# Tuning a minibinder against the ribonuclease P protein

The target is the protein component of ribonuclease P from Thiodictyon, part of the enzyme that trims precursor tRNAs. Its binding site is a face of beta strands, bordered by loops and a helix, where hydrophobic side chains lie among arginines and a lysine.

Target sequence: MGDAGQFKRVFAKPQRFDGGGFLVVARANGLGRARLGLAISKRCCSRAVDRNKLKRIARESFRARAQRLPAVDVVMLCAPKAKQLTNPELFSGLDRAWQKVLGKIWVDS

The starting design, a helical minibinder of 73 residues: MSEEERQAALVAEFAEIARRRGMSFMNVVMGSAEFFREHGITDYDEVGELIEDVLERIGRPDPLEAAKREENQ

All structures and binding effects described here are computed predictions, and none has been measured. Each mutant is built on the best design so far, called the template, and compared with it. Residues belong to the binder unless marked as the target's.

## 1. F25L + M30Q + E34D + E49Y

On helix 2, Met30 nestles among target Pro14, Val25 and Val75, Phe25 grazes target Leu23, and Glu34 pairs with target Arg35. Glu49 on helix 3 forms a salt bridge with target Lys55.

Predicted affinity is far lower, and no reliable bound arrangement emerges. Putting polar glutamine into Met30's largely hydrophobic niche is one plausible cause among the four mutations.

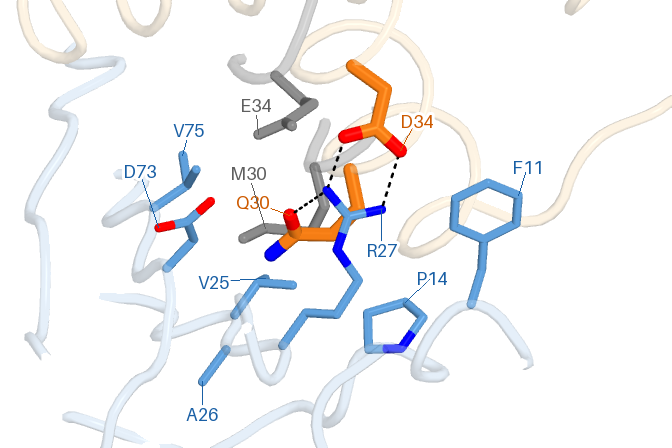
M30Q and E34D near target Pro14, Val25 and Arg27, with old side chains gray, new ones orange and target residues blue. Here and below, any dashes link polar atoms that lie close in one sampled model; a bond that most other predictions lack is treated as absent in the text.

## 2. M26L + Y44D + P63Y + L64E

Met26 on helix 2 lies against target Pro14, Gln15, Arg16 and Val25, and Tyr44 on helix 3 against target Leu36, Leu38 and Arg59. On helix 4, Pro63 meets target Leu77 and Leu64 meets target Pro80.

Predicted affinity is higher, so this mutant becomes the template. Asp44 keeps a backbone hydrogen bond to target Leu38 and adds a salt bridge with target Arg59. Leu26 and Tyr63 preserve most of the old packing, Glu64 makes only glancing contact, and Ala67 reaches target Leu23. The new charge pair may help, though its effect is not isolated.

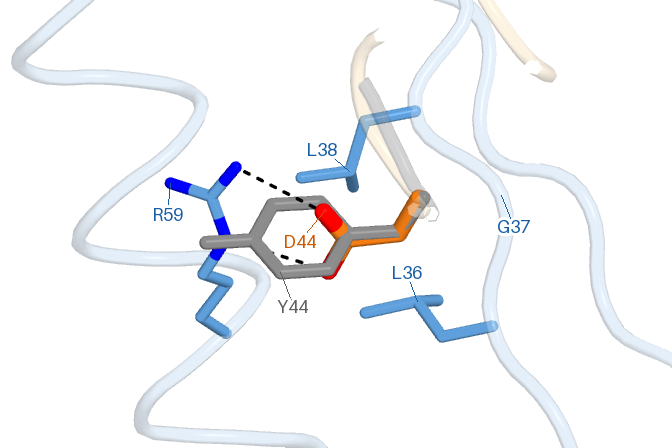
Y44D beside target Leu36, Gly37, Leu38 and Arg59.

## 3. V29I + G31D + E34D + A67R

On helix 2, Val29 rests on target Val75, while Gly31 skims target Arg27, now Glu34's salt bridge partner. Ala67 sits against target Arg16 and Leu23.

The result is lower predicted affinity. Both aspartates form salt bridges and Ile29 adds target Leu77, but Arg67 finds no stable partner, Tyr63 leaves target Leu77, and Glu71 loses target Arg16. A long, positive side chain near that arginine may dislodge helix 4.

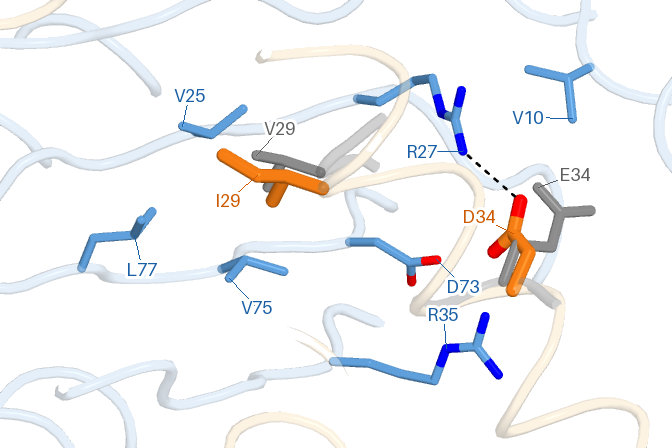
E34D and V29I with target Arg27, Arg35, Asp73, Val75 and Leu77.

## 4. R60F + P61G

Both positions lie in the loop before helix 4. Arg60 has no lasting target contact, while Pro61 leans on target Arg43 and hydrogen bonds to it through the backbone.

Predicted affinity comes out lower. Neither new residue engages the target, the binder shifts, and Met30 loses its backbone hydrogen bond to target Arg27. Replacing rigid proline with flexible glycine may loosen this particular template.

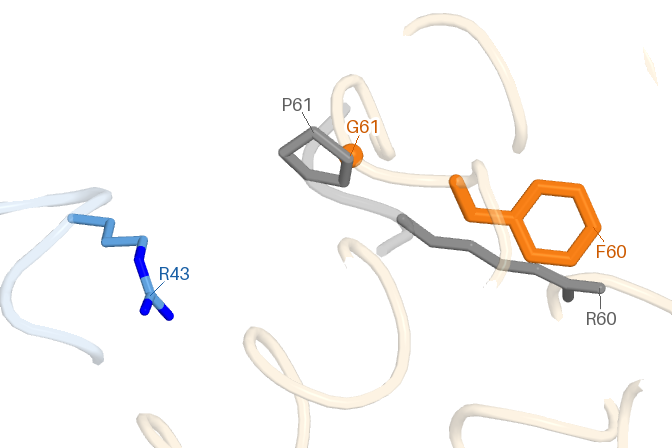
P61G and R60F near target Arg43.

## 5. E34L + G48F

Glu34 pairs with target Arg27, and Gly48 on helix 3 lightly touches target Leu38 and Ala39.

This mutant has far lower predicted affinity and cannot be placed on the target with confidence. Leucine cannot form a salt bridge, and a phenyl ring probably lacks room where glycine lets the helix approach the strand.

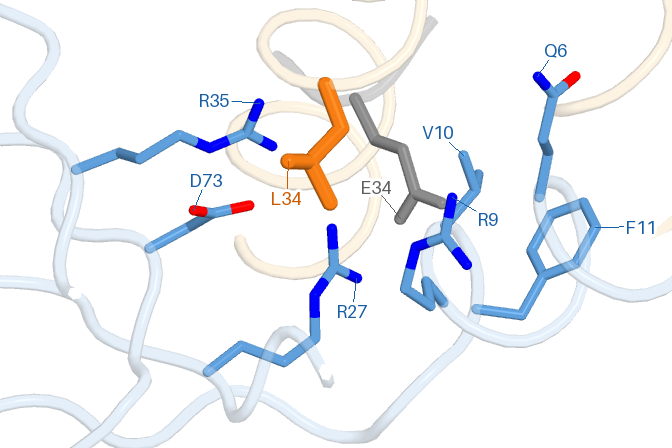
E34L among target Phe11, Arg27, Arg35 and Asp73.

## 6. R21E + N27D + D44L + E52M

Arg21 on helix 1 grazes target Phe7, and Asn27 on helix 2 touches target Pro14. On helix 3, Asp44 holds target Leu38 and Arg59, while Glu52 lies over target Ala39 and Ser41.

Predicted affinity is lower. Asp27 and Met52 keep the earlier packing and Glu21 has no partner. Leu44 touches target Leu36 but gives up both the backbone hydrogen bond and the salt bridge, which looks like the main cost.

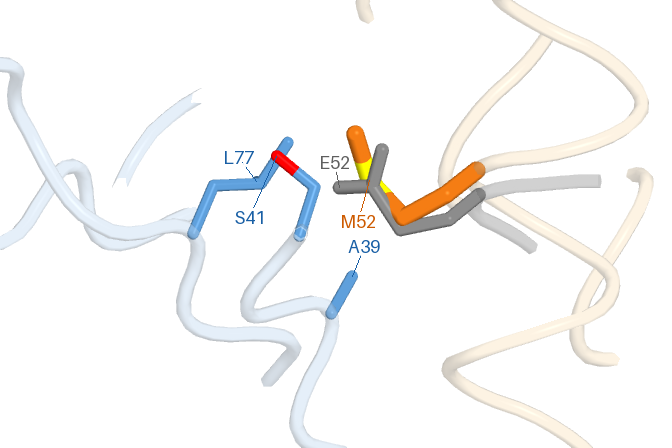
E52M beside target Ala39, Ser41 and Leu77.

## 7. A33M + P61G

Ala33 on helix 2 only just reaches target Val75, and Pro61 contacts target Arg43.

With higher predicted affinity, this mutant takes over as the template. Met33 stretches across target Arg35, Leu36, Gly37, Asp73 and Val75, while Gly61 retains little contact. The long, flexible methionine probably fills space that alanine leaves empty. P61G also appears in mutant 4, which makes A33M the likelier source of the gain.

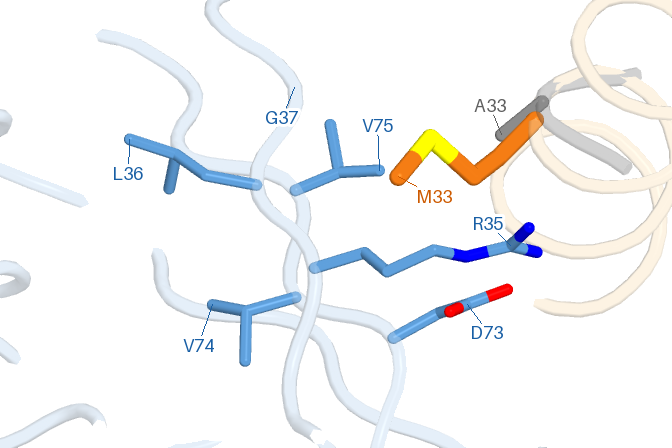
A33M with target Arg35, Leu36, Gly37, Asp73 and Val75.

## 8. N27Q + G31D + D45N + G48D

Asn27 touches target Pro14, and Asp45 on helix 3 forms salt bridges with target Lys55 and Arg59. Gly31 skims target Arg27, as Gly48 does target Leu38.

Here predicted affinity is lower. Asp48 takes over both salt bridges, but the binder moves and Met30 slides off target Pro14, Val25 and Ala26. Relocating the negative charge may pull the rest of the interface out of register.

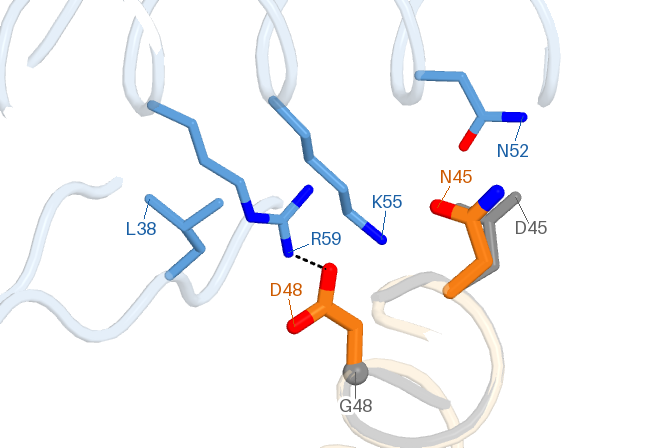
G48D and D45N near target Leu38, Lys55 and Arg59, with the old binder laid onto the new pose.

## 9. N27W + E49I + D62Y + Y63K

Asn27 meets target Pro14, and Tyr63 covers target Ser41 and Leu77. Glu49 brushes target Leu38, and the loop residue Asp62 brushes target Arg43.

Predicted affinity is essentially unchanged, and the template stays. In a shifted pose, Trp27 lies on target Lys13 and Pro14, Ile49 remains marginal, and Tyr62 and Lys63 make no lasting contact. Gains on helix 2 may offset losses on helix 4.

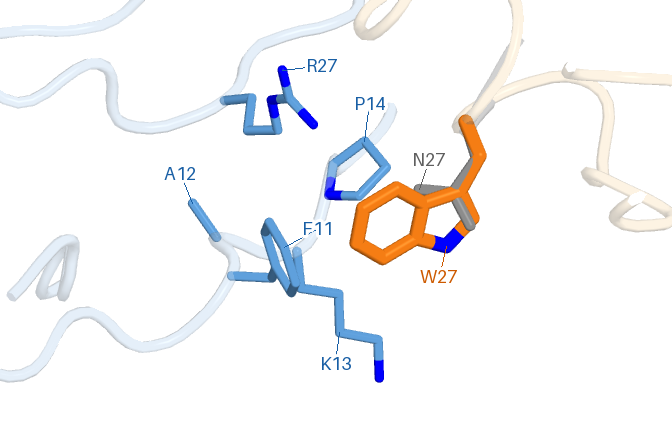
N27W beside target Lys13, Pro14 and Arg27.

## 10. E34V + D44F + D62N + E64K

Glu34 pairs with target Arg27 and Asp44 with target Arg59. Asp62 grazes target Arg43, and Glu64 now rests on target Pro80.

Predicted affinity ends up far lower. Both salt bridges vanish, and Phe44 lies on target Arg35 and Leu36 without the backbone hydrogen bond. Met33 loses some packing, while Asn62 and Lys64 keep the old contacts. Removing four acids probably suits this basic surface poorly.

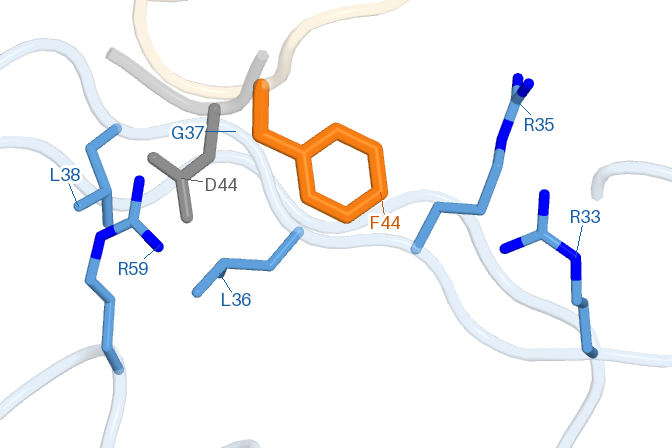
D44F with target Arg35, Leu36, Leu38 and Arg59.

## 11. E34D + D44Q

Glu34 reaches target Arg27, while Asp44 combines packing, a backbone hydrogen bond to target Leu38 and a salt bridge with target Arg59.

The pair gives far lower predicted affinity. Asp34 keeps its salt bridge but sits near target Asp73, a like charge. Gln44 scarcely touches the target, and Met33 loses target Leu36 and Gly37. Losing the Asp44 anchor probably matters, although repulsion at position 34 may contribute.

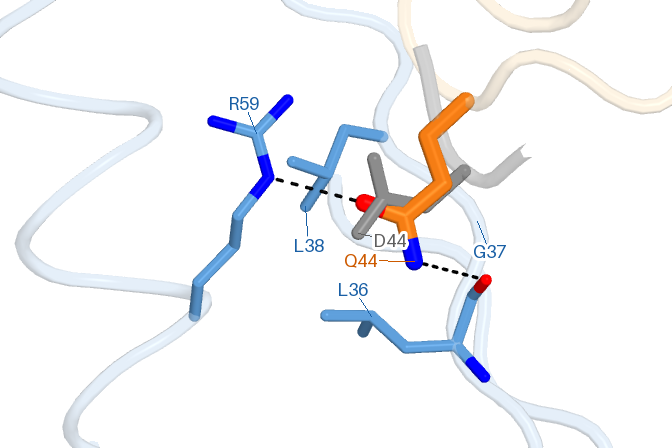
D44Q beside target Leu36, Leu38 and Arg59.

## 12. M30E + G31K + R37D + Y63R

Met30 fills its niche, with Gly31 next to target Arg27. Arg37 on helix 2 lies along target Arg35 and hydrogen bonds to the backbone of target Leu36. Tyr63 covers target Ser41 and Leu77.

Predicted affinity is far lower, with no dependable pose. Glu30 would bury a charge near target Val25 and Asp73, and Lys31 would approach a positive arginine, so either could be disruptive.

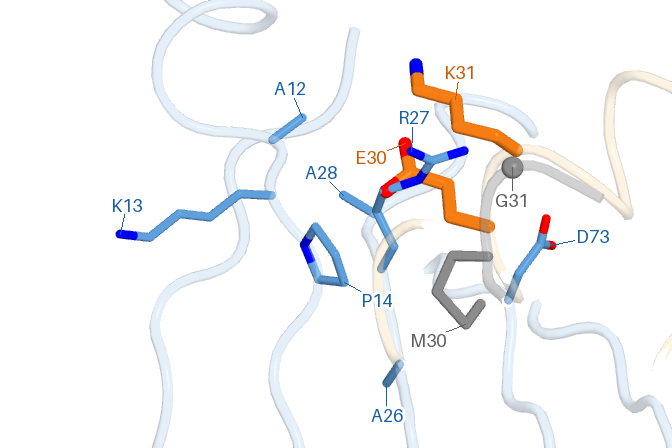
M30E and G31K near target Pro14, Arg27 and Asp73, with the mutant laid onto the template's pose.

## 13. D45W + E52M + G61E + E64L

Asp45 pairs with target Lys55 and Arg59, and Glu52 hydrogen bonds to the backbone of target Ile40 and Ser41. Gly61 skims target Arg43, while Glu64 touches target Pro80.

The mutant shows far lower predicted affinity, and its placement is uncertain. Tryptophan and methionine cannot reproduce the two carboxylates' interactions, so helix 3 probably loses much of its polar grip.

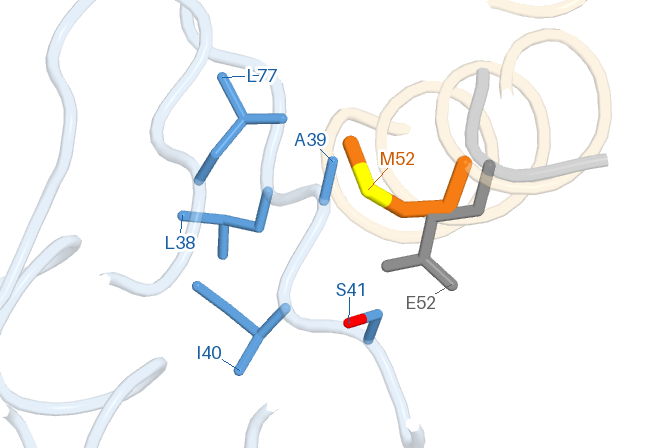
E52M near target Ala39, Ile40 and Ser41, with the mutant laid onto the template's pose.

## 14. I58L + R60F

Neither Ile58 on helix 3 nor Arg60 in the following loop makes a persistent target contact.

Predicted affinity is higher, and both mutations enter the template. The new residues also stay off the target. Elsewhere, Phe25 settles on target Leu23, Val29 gains target Val25, and Glu52 rearranges its hydrogen bonds around target Ser41. An adjustment within the binder is possible, but direct contacts do not explain the gain.

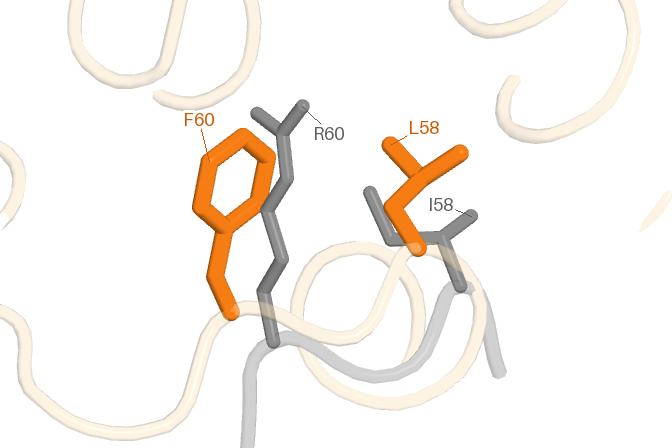
I58L and R60F, with no target residue close enough to be drawn.

## 15. R21L + M30R + E34R + R37H

Arg21 has no steady partner. Met30 and Glu34 both engage target Arg27, and Arg37 bonds to the backbone of target Leu36.

Lower predicted affinity follows. Arg30 loses the packing on target Val25 and Val75 and brings its charge close to target Arg27, while Arg34 forms no salt bridge. His37 hydrogen bonds to target Arg35, and Leu21 stays clear. Repulsion and a poorly filled niche are the likely causes.

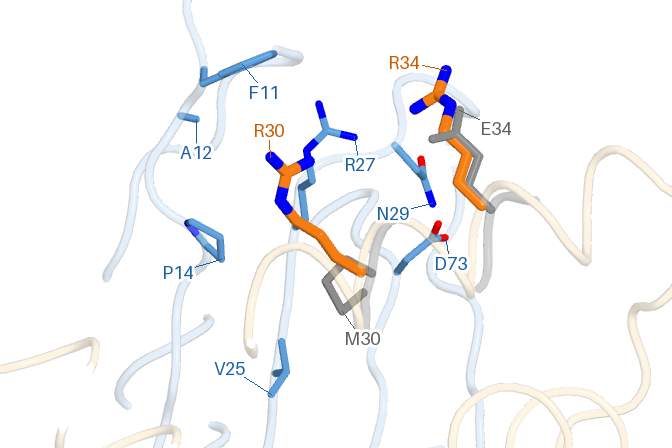
M30R and E34R among target Pro14, Val25, Arg27 and Asn29.

## 16. R21E + L26M + M33A + Y63P

Leu26 contacts target Pro14, Arg16 and Val25, Met33 spans the strands around target Gly37, and Tyr63 engages target Arg43 and Leu77. Arg21 remains free.

Predicted affinity is far lower. Ala33 and Glu21 make no stable contact, and Pro63 lacks the hydrogen bond to target Arg43. The binder slides until Met26 occupies Met30's former niche, suggesting that Met33 helps hold helix 2 in register.

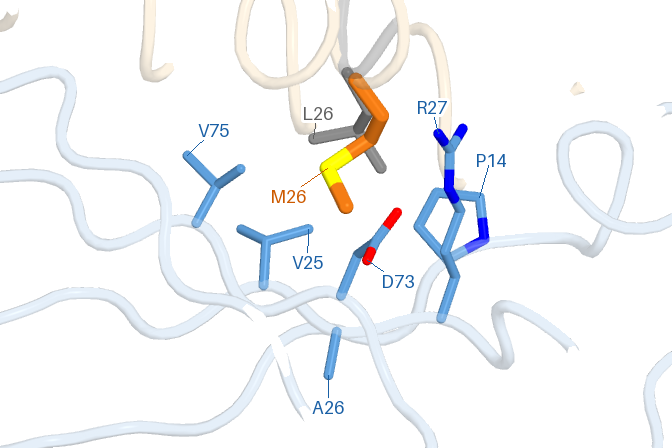
L26M near target Pro14, Val25, Arg27 and Val75, with the old binder laid onto the new pose.

## 17. R21I + D45E + G48E + E64K

Asp45 bridges target Lys55 and Arg59. Gly48 grazes target Leu38, Glu64 grazes target Leu23 and Ala79, and Arg21 is off the interface.

Far lower predicted affinity results. Glu48 captures target Arg59 while Glu45 loses both salt bridges, and Ile21 and Lys64 touch little or nothing. The binder shifts, shedding contacts at Leu26 and Asn27. As in mutant 8, a side chain at position 48 seems to displace it.

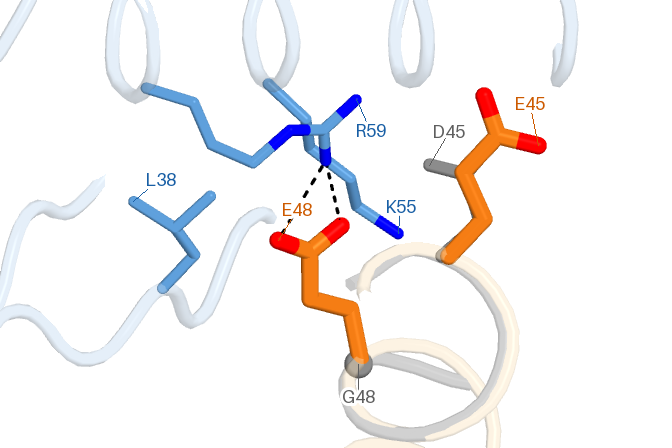
G48E and D45E near target Leu38, Lys55 and Arg59, with the old binder laid onto the new pose.

## 18. F25Y + E64Q

Phe25 rests on target Leu23, and Glu64 lightly touches target Leu23 and Ala79.

Predicted affinity is lower, even though Gln64 gains packing and a hydrogen bond to the backbone of target Cys78. Tyr25 makes only faint contact, and Leu26 loses target Arg16. The added hydroxyl may be unwelcome on this hydrophobic patch, but the two mutations cannot be separated.

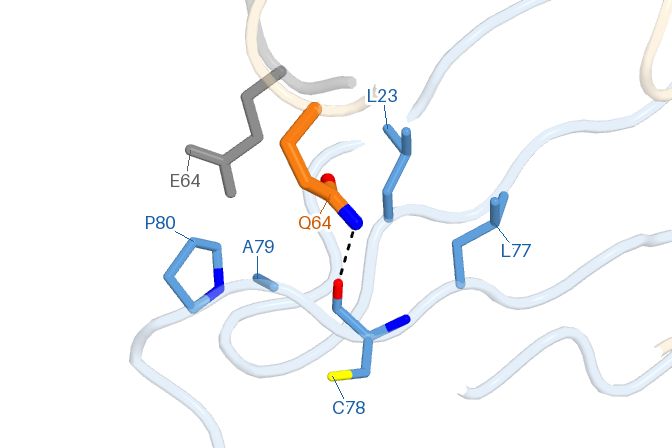
E64Q beside target Leu23, Cys78, Ala79 and Pro80.

## 19. G31R + R37K + G48N + D53V

Gly31 skims target Arg27, Arg37 engages target Arg35 and Leu36, and Gly48 faces target Leu38 and Ala39. Asp53 on helix 3 has no regular partner.

This combination has far lower predicted affinity. Asn48 presses on target Leu38, the pose changes, and Arg31 just reaches target Val10. Neither Lys37 nor Val53 holds the target. Crowding at position 48 and the loss of Arg37's hydrogen bond are both plausible causes.

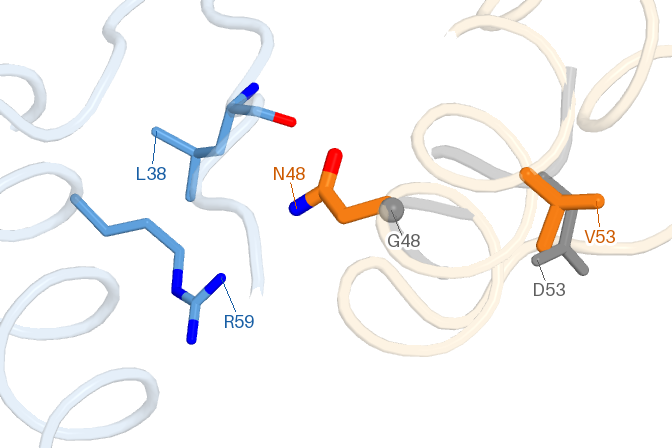
G48N and D53V near target Leu38 and Arg59, with the old binder laid onto the new pose.

## What this target wants from a binder

The best design is mutant 14, with far higher predicted affinity than the start. It carries M26L + A33M + Y44D + I58L + R60F + P61G + P63Y + L64E, and its interface is modelled with confidence.

Final sequence: MSEEERQAALVAEFAEIARRRGMSFLNVVMGSMEFFREHGITDDDEVGELIEDVLERLGFGDYEEAAKREENQ

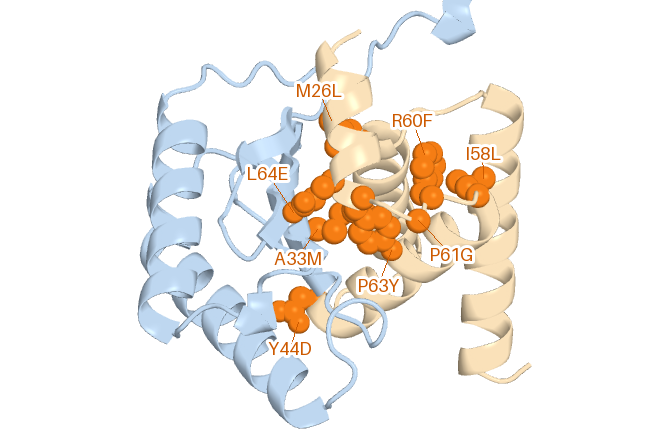
The final complex, with the target pale blue, the binder pale orange and side chains that differ from the start as orange spheres.

Because every mutant combines mutations, preferences at single positions are inferences. The predictions favor a hydrophobic ridge on helix 2, made of Phe25, Leu26, Val29, Met30 and Met33, laid across the target's strands. The two methionines reach most widely, meeting at target Val75. Ile51, Tyr63 and a small Ala67 extend the packing.

Around that ridge, the predictions favor acids facing the target's basic residues: Glu34 at target Arg27, Asp44 at target Arg59, Asp45 at target Lys55 and Arg59, Glu52 and Glu56 at target Arg43, and Glu71 at target Arg16. Arg37 and Asp44 also hydrogen bond to the backbone of a target strand.

The predictions disfavor polar or charged residues at position 30, replacing the acids at 34, 44, 45 or 52, replacing Arg37, and adding side chains at Gly31 or Gly48. Even a new salt bridge tends to accompany lower predicted affinity when it comes with helix 2 sliding out of place.